Researcher: The target is a DksA C4-type domain-containing protein from Bradyrhizobium, with this sequence: MQDDPEIDWHREQIRKNRELIAELESGNTAGADVFPETQAEIDRLTAQIEQSELIVAAYEKEHLRE

The starting binder is an antibody Fv: VH: QVQLVQSGAEVKKPGASVKVSCKASGYTFTVYPIHWVRQAPGQGLEWMGYIMVVIGRTEYNQKFKDRVTMTRDTSTSTVYMELSSLRSEDTAVYYCARFSEPPGGLDYWGQGTLVTVSS VL: DVVMTQSPLSLPVTLGQPASISCRSSQSLLDLQGNNLLHWFQQRPGQSPRRLIYKASNRASGVPDRFSGSGSGTDFTLKISRVEAEDVGVYYCSQNLFTPITFGGGTKVEIK

Modelled complex:
């Protein structure tokens, strides 16, 4: 069974957005101060990951993975 | 292929509510958010909000937050937008549109539903 | 809210001549993945909007190559290399990096 291409995109976005957060957290801690713009970006990326995870989980529940 | 078919035109009096439907076909309904955009006669496009179809979570433009409700029925592949406490300035064509990330943006639009609010 | 400013508001063009439409945003539309989340839509008279250009410069499927988009950050341009009769309509830019999603005021292209 072939998955909807949008689902593969969400899986990849989860990976990419986690990498972006890790990079932002690394740079943010290196400077001693938390920049508000950086934290706002981390929060936005976190919300995007959560949305993508909900979509993927519901899709996988409806469409048995085999 | 992908198609969004909206309910027909409506005439309403000030203070009433309207509920516009948008029936989706040709794709996996739950995967894609549906956005609503309206257009007053002779005017530009105004985003109203979207529904994350998979779980029914919504996000509304603050301008409409107290008056708009978006819902979906996965058994009929249909989303609904209800706008209450109608005013004459709510006279517009209301569009549903699907959001897709590859390649990006609002890729398929419904045909529009004219809602006229007059005394 | 991100303000999207289009110019000109009205663009009368001689058939076969080029047209250029400007869109400026009040904030940068470049995301961390390097995409400009700026899109162009065409609305022909009496029709629903149609996606022309996504992510600033990519033509949507079925859009003729006389349409091109360019720009980055806050300044974007839609060009029609040779205007045809079917290009009459209103063109909108839109951003979706920030909520609420916002549109430009539109540019009405007409044949003079």
């Amino acid at each position: 069974m072939q998955d909807d291409p949008e689902i593969d995109w969400h899986r990849e976005q989860i990976r990419k957005n986690r990498e972006l957060i890790a990079e932002l957290e690394s740079g943010n801690t290196a400077g001693a101060d938390v920049f508000p713009e950086t934290q706002a970006e981390i929060d936005r990326l976190t919300a995007q990951i959560e949305q993508s995870e909900l979509i993927v989980a519901a899709y996988e529940k409806e469409h048995l993975r085999e | 292929q992908v198609q969004l078919v909206q309910s027909g035109a409506e005439v309403k009096k000030p203070g009433a509510s309207v509920k516009v439907s948008c029936k989706a076909s040709g794709y996996t309904f739950t995967v894609y958010p549906i956005h609503w955009v309206r257009q007053a006669p002779g005017q530009g496009l105004e985003w109203m909000g979207y529904i994350m179809v998979v779980i029914g979570r919504t996000e509304y433009n603050q301008k409409f937050k107290d008056r708009v409700t978006m819902t979906r029925d996965t058994s009929t592949s249909t989303v609904y937008m209800e706008l209450s406490s109608l005013r004459s300035e709510d006279t517009a064509v209301y569009y549903c549109a699907r959001f897709s990330e590859p390649p990006g943006g609002l890729d398929y639009w419904g045909q529009g539903t004219l809602v006229t609010v007059s005394s | 809210d991100v303000v999207m400013t289009q110019s000109p508001l009205s663009l009368p063009v001689t058939l076969g001549q080029p047209a250029s439409i400007s869109c400026r945003s009040s904030q940068s539309l470049l995301d961390l993945q390097g995409n400009n989340l700026l899109h162009w839509f065409q609305q022909r008279p009496g029709q629903s909007p149609r996606r022309l250009i996504y992510k600033a410069s990519n033509r949507a499927s079925g859009v003729p190559d006389r349409f091109s988009g360019s720009g980055s950050g806050t300044d974007f341009t839609l060009k029609i290399s040779r205007v045809e009769a079917e290009d009459v309509g209103v063109y909108y830019c839109s951003q979706n990096l920030f909520t609420p999603i916002t549109f430009g005021g539109g540019t009405k292209v007409e044949i003079k």

Where does it sit?

Modeller: On a mostly helical surface that includes target Glu6, Ile7, Trp9, Gln51, Leu54, Ile55 and Tyr59, with Asp4 in a loop. The complexes are models, and every outcome is predicted from them rather than measured. Binder residues are marked HC or LC for heavy or light chain and numbered sequentially along each. Each mutant is made from and compared with the template, the best design so far.

Researcher: What does HC Tyr32Phe do in CDR-H1?

Modeller: It is predicted to be tolerated, leaving the template as it is. Tyrosine hydrogen-bonds to target Asp4 and lies against Asp4 and Glu6. Phenylalanine lacks the hydroxyl and keeps only the Glu6 contact, so that bond seems dispensable.

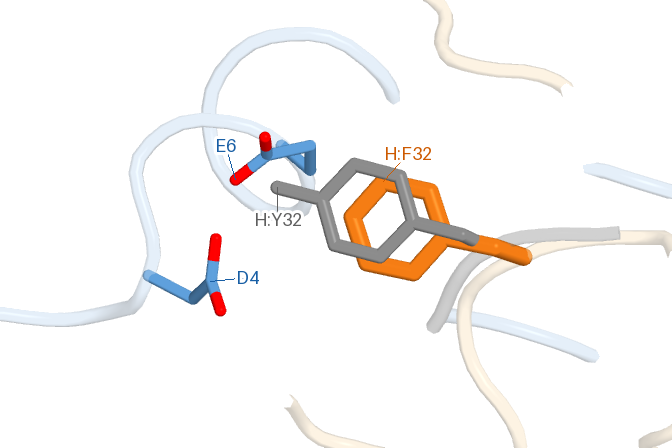
HC Tyr32Phe with target Asp4 and Glu6, showing the old side chain in gray, the new in orange and target residues in blue. Dashes in these pictures mark polar contacts in a single prediction; the discussion ignores those that don't recur across predictions.

Researcher: And next door, HC Val31Lys?

Modeller: Predicted binding is greatly reduced. Valine nestles against target Glu6, Ile7 and Tyr59, whereas the mutant cannot be placed reliably. A long, charged side chain probably fits this partly hydrophobic spot badly, despite the acidic residues nearby.

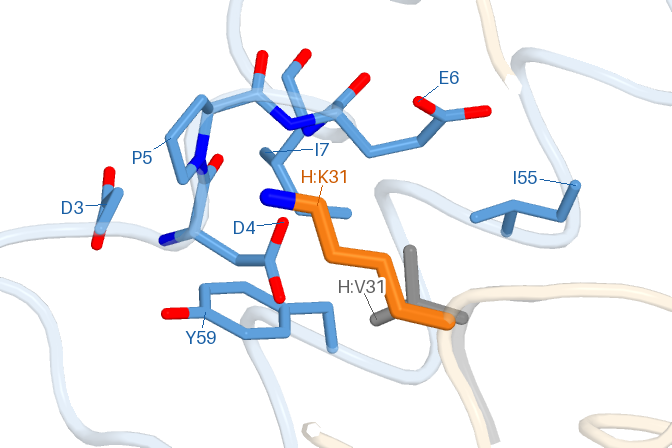
HC Val31Lys, overlaid on the template's pose, with target Glu6, Ile7 and Tyr59.

Researcher: What about HC Met52Phe/Glu101Leu, in CDR-H2 and CDR-H3?

Modeller: It ranks level with the template. HC Phe52 keeps methionine's contacts with target Gln51 and Ile55 but loses Leu54. HC Leu101 touches target His10 instead of Trp9 and retains the hydrogen bond to Glu6, which involves backbone and apparently needs no glutamate on the binder.

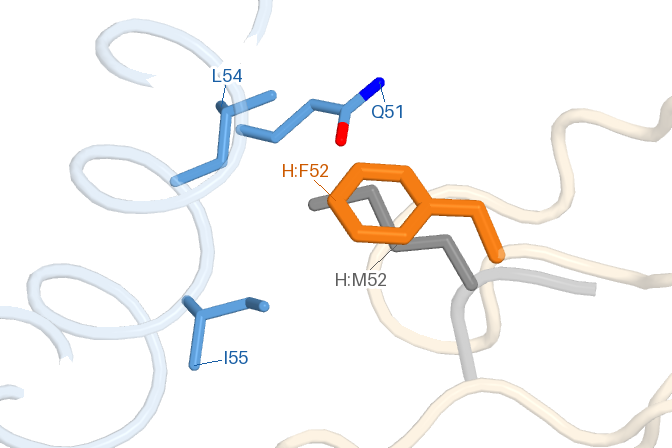
HC Met52Phe with target Gln51, Leu54 and Ile55.

Researcher: How does HC Tyr32His fare?

Modeller: Predicted binding is essentially unchanged. Histidine gives up target Asp4 but touches and hydrogen-bonds to Glu6. A ring resting against Glu6 may be enough here.

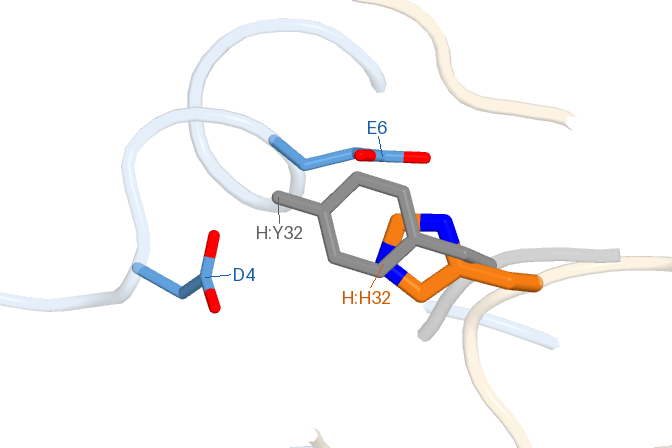
HC Tyr32His with target Asp4 and Glu6.

Researcher: And HC Val54Trp/Glu101Leu?

Modeller: This is a poorer predicted binder. HC Val54, in CDR-H2, rests on target Ile55 and Ala58, but the mutant has no trustworthy placement. Since HC Glu101Leu is tolerated in another pairing, tryptophan's bulk is the likelier cause, though this mutant does not isolate it.

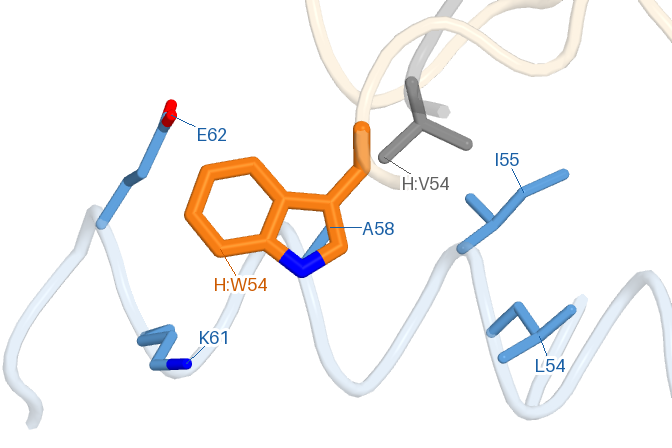
HC Val54Trp with target Leu54, Ile55 and Ala58.

Researcher: What happens with HC Val31Glu/Met52Ile?

Modeller: It ranks far lower. The original residues cover hydrophobic target side chains, including Ile7, Leu54 and Ile55, and the mutant's contacts are too uncertain to read. Burying a charge at HC position 31 could be costly, but the isoleucine may contribute too.

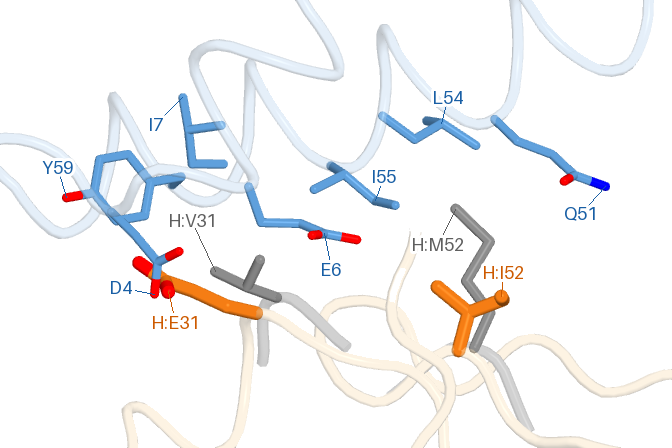
HC Val31Glu/Met52Ile, overlaid on the template's pose, with target Glu6, Ile7, Gln51, Ile55 and Tyr59.

Researcher: And HC Thr28Ala/Tyr50Pro, in CDR-H1 and CDR-H2?

Modeller: The pair is predicted to be tolerated. Alanine still meets target Tyr59, while proline loses tyrosine's faint touch on Gln51. HC Met52 also slips off target Ile55, suggesting that neither lost contact is essential.

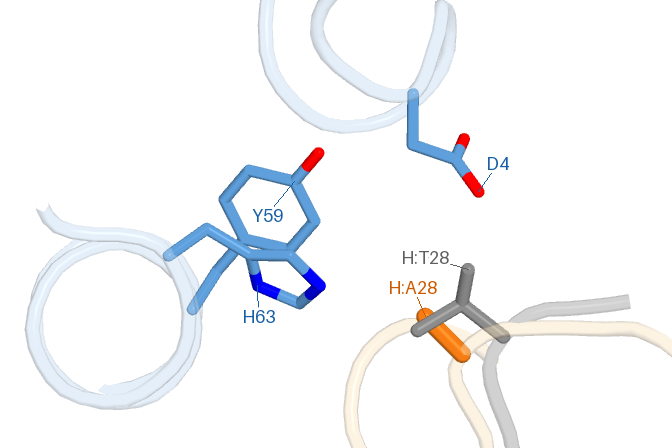
HC Thr28Ala with target Asp4, Tyr59 and His63.

Researcher: What does LC Leu32Tyr do in CDR-L1?

Modeller: It ranks about the same, so the starting design remains the template. The larger ring leans on target Leu45 where leucine meets Glu41, apparently an even exchange.

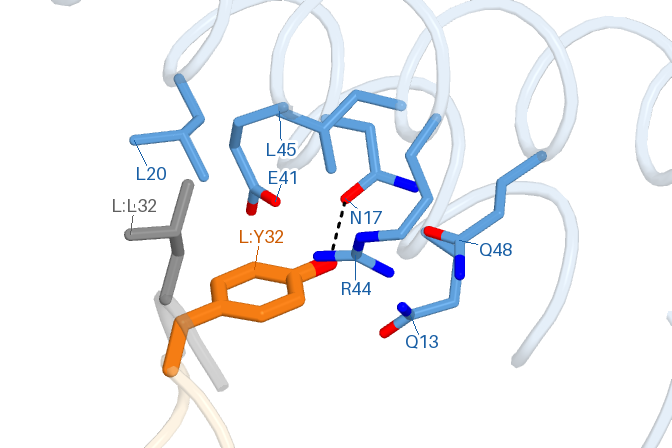
LC Leu32Tyr with target residues including Glu41 and Leu45.

Researcher: How about HC Pro102Leu in CDR-H3?

Modeller: That is predicted to be advantageous, and the mutant becomes the template. Proline lies against target Glu6 and Trp9. Leucine contacts Pro5 and Trp9 and adds a backbone hydrogen bond to Glu6. Unlike proline, it has a backbone NH to donate, which together with its hydrophobic reach may explain the gain.

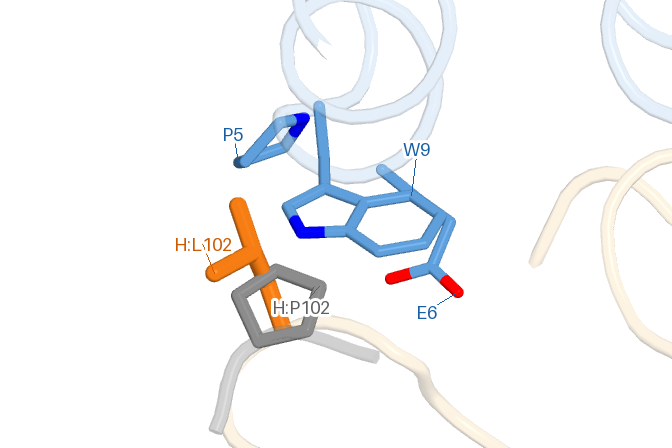
HC Pro102Leu with target Pro5, Glu6 and Trp9.

Researcher: And HC Arg57Gln in CDR-H2?

Modeller: Predicted binding is about the same, and the change is not kept. Arginine only grazes target Gln51 and Leu54, and glutamine just brushes Gln51, so this peripheral charge seems to matter little.

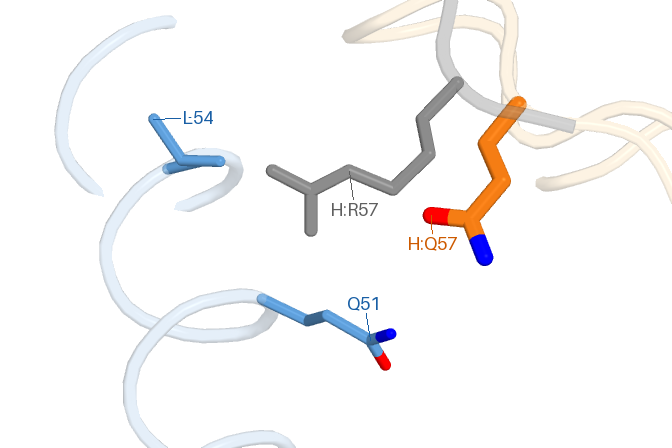
HC Arg57Gln with target Gln51 and Leu54.

Researcher: What of HC Pro103Gln in CDR-H3?

Modeller: It is expected to help and joins the template. Neither residue has a lasting target contact, and packing is lost between HC Glu101 and target Glu6 and between LC Leu32 and target Glu41. The contacts do not explain the gain, though removing proline might let the loop settle differently.

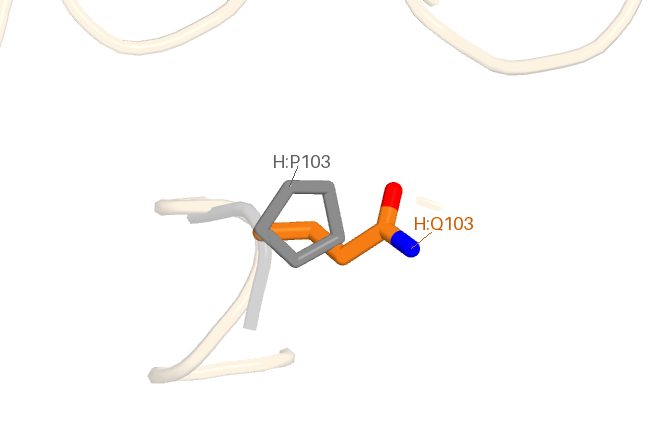
HC Pro103Gln, with no target residue close enough to draw.

Researcher: And HC Glu101Met?

Modeller: It is predicted to be tolerated, without displacing the template. Methionine preserves both the backbone hydrogen bond to target Glu6 and the contact with Trp9, so the negative charge again looks unnecessary.

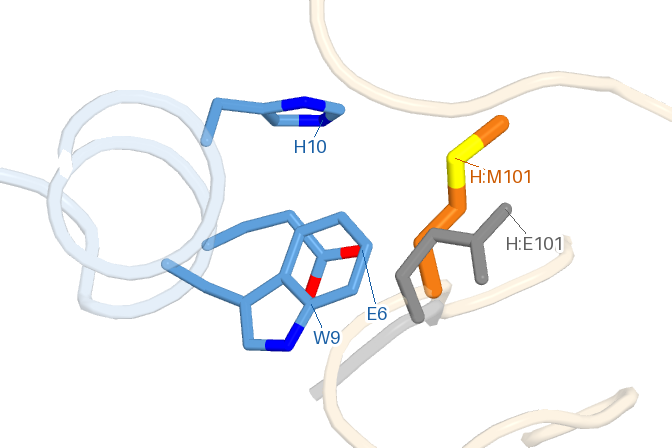
HC Glu101Met with target Glu6, Trp9 and His10.

Researcher: How does HC Val31Phe compare?

Modeller: It is predicted to be severely damaging. In this template valine touches target Glu6, Ile7, Ile55 and Tyr59, and phenylalanine trades Glu6 and Ile55 for Asp4. HC Thr28 loses its packing against target Tyr59, as does HC Tyr32 against Asp4, although LC Leu32 gains target Leu20. The ring probably crowds its neighbours, so being hydrophobic seems insufficient here.

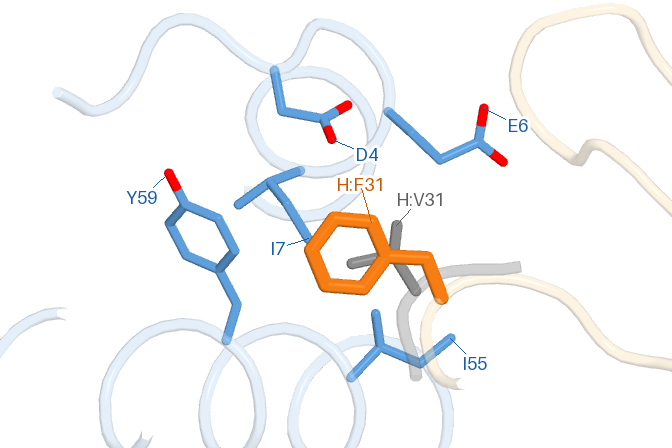
HC Val31Phe with target Asp4, Glu6, Ile7, Ile55 and Tyr59.

Researcher: What about HC Val54Trp/LC Gln33Leu?

Modeller: That is a far poorer predicted binder. Tryptophan meets target Ala58 in place of valine's Ile55, and the CDR-L1 leucine loses glutamine's glancing contacts with target Gln13 and Asn17. Both mutants containing HC Trp54 rank lower, which casts suspicion on its size, but neither tests it alone.

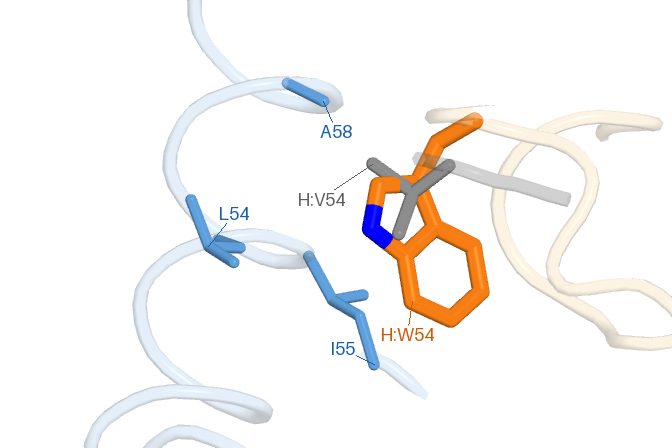
HC Val54Trp with target Leu54, Ile55 and Ala58.

Researcher: And HC Met52Gln/Ile55Asn, both in CDR-H2?

Modeller: Predicted binding is improved, and both changes enter the template. HC Gln52 lies against target Gln51, as methionine does. HC Asn55 replaces a marginal contact with target Leu54 by a hydrogen bond to Gln51, while HC Val54 picks up Leu54. Amides plausibly suit the target's polar glutamine, but the credit belongs to the pair.

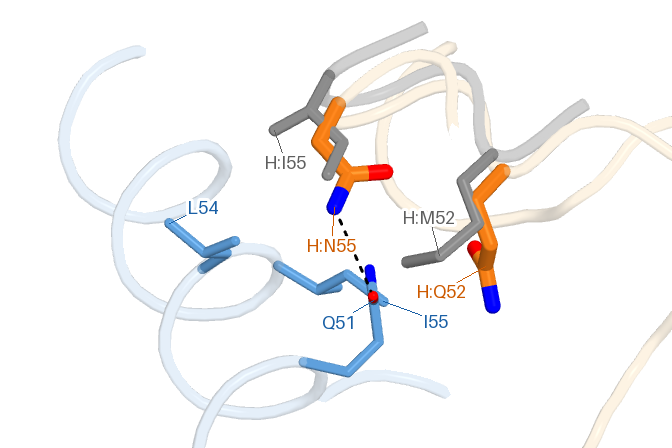
HC Met52Gln/Ile55Asn with target Gln51, Leu54 and Ile55.

Researcher: What does HC Glu101Gln do?

Modeller: It ranks alongside the template and is not carried forward. Glutamine holds the same backbone bond to target Glu6 and the same contact with Trp9. The template's hydrogen bond between HC Thr28 and target His63 disappears at no evident cost.

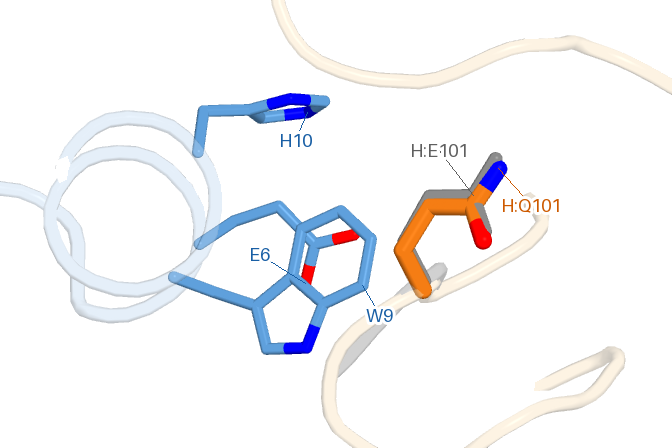
HC Glu101Gln with target Glu6, Trp9 and His10.

Researcher: And HC Tyr32His/Gln103Pro?

Modeller: Together they are expected to hurt. Histidine keeps tyrosine's contacts with target Asp4 and Glu6, and HC position 103 still has no stable partner. HC Glu101 regains packing against target Glu6, but hydrogen bonds vanish from HC Thr28 to target His63 and from HC Ser100 to Glu6. Given the earlier single changes at both positions, restoring proline is the likelier cause.

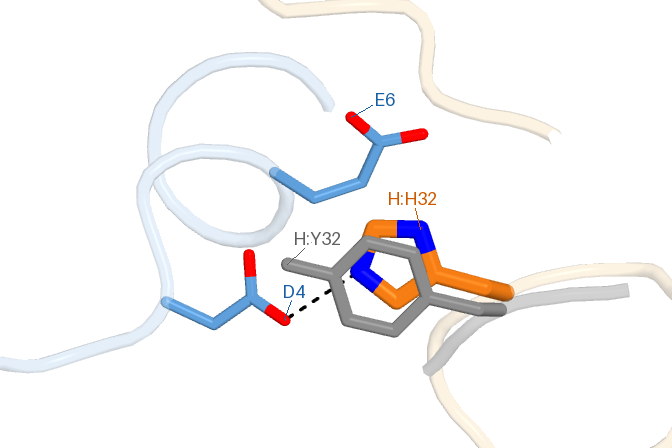
HC Tyr32His with target Asp4 and Glu6.

Researcher: Which design is best overall?

Modeller: The one carrying HC Met52Gln/Ile55Asn/Pro102Leu/Pro103Gln. It ranks far higher than the start, with moderate confidence in its predicted interface. Its sequence is: VH: QVQLVQSGAEVKKPGASVKVSCKASGYTFTVYPIHWVRQAPGQGLEWMGYIQVVNGRTEYNQKFKDRVTMTRDTSTSTVYMELSSLRSEDTAVYYCARFSELQGGLDYWGQGTLVTVSS VL: DVVMTQSPLSLPVTLGQPASISCRSSQSLLDLQGNNLLHWFQQRPGQSPRRLIYKASNRASGVPDRFSGSGSGTDFTLKISRVEAEDVGVYYCSQNLFTPITFGGGTKVEIK

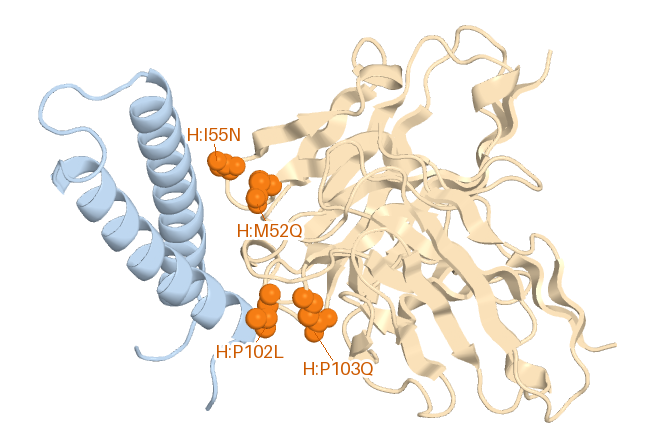
The final complex, with the target in pale blue, the binder in pale orange and side chains that differ from the start as orange spheres.

Researcher: So what does this target want from a binder?

Modeller: The predictions favor an interface carried by the heavy chain. Compact valines suit HC position 31, against target Ile7, Ile55 and Tyr59, and HC position 54, against target Leu54 and Ile55. In CDR-H3 they favor HC Leu102 against target Pro5 and Trp9, backbone hydrogen bonds to Glu6, and glutamine at HC position 103. Beside target Gln51, they favor the amide pair HC Gln52 and HC Asn55.

There is latitude at HC position 32, where different rings serve, and at HC position 101, which needs no charge. The predictions argue against charge or bulk at HC position 31, proline at HC positions 102 and 103, and probably a large aromatic at HC position 54.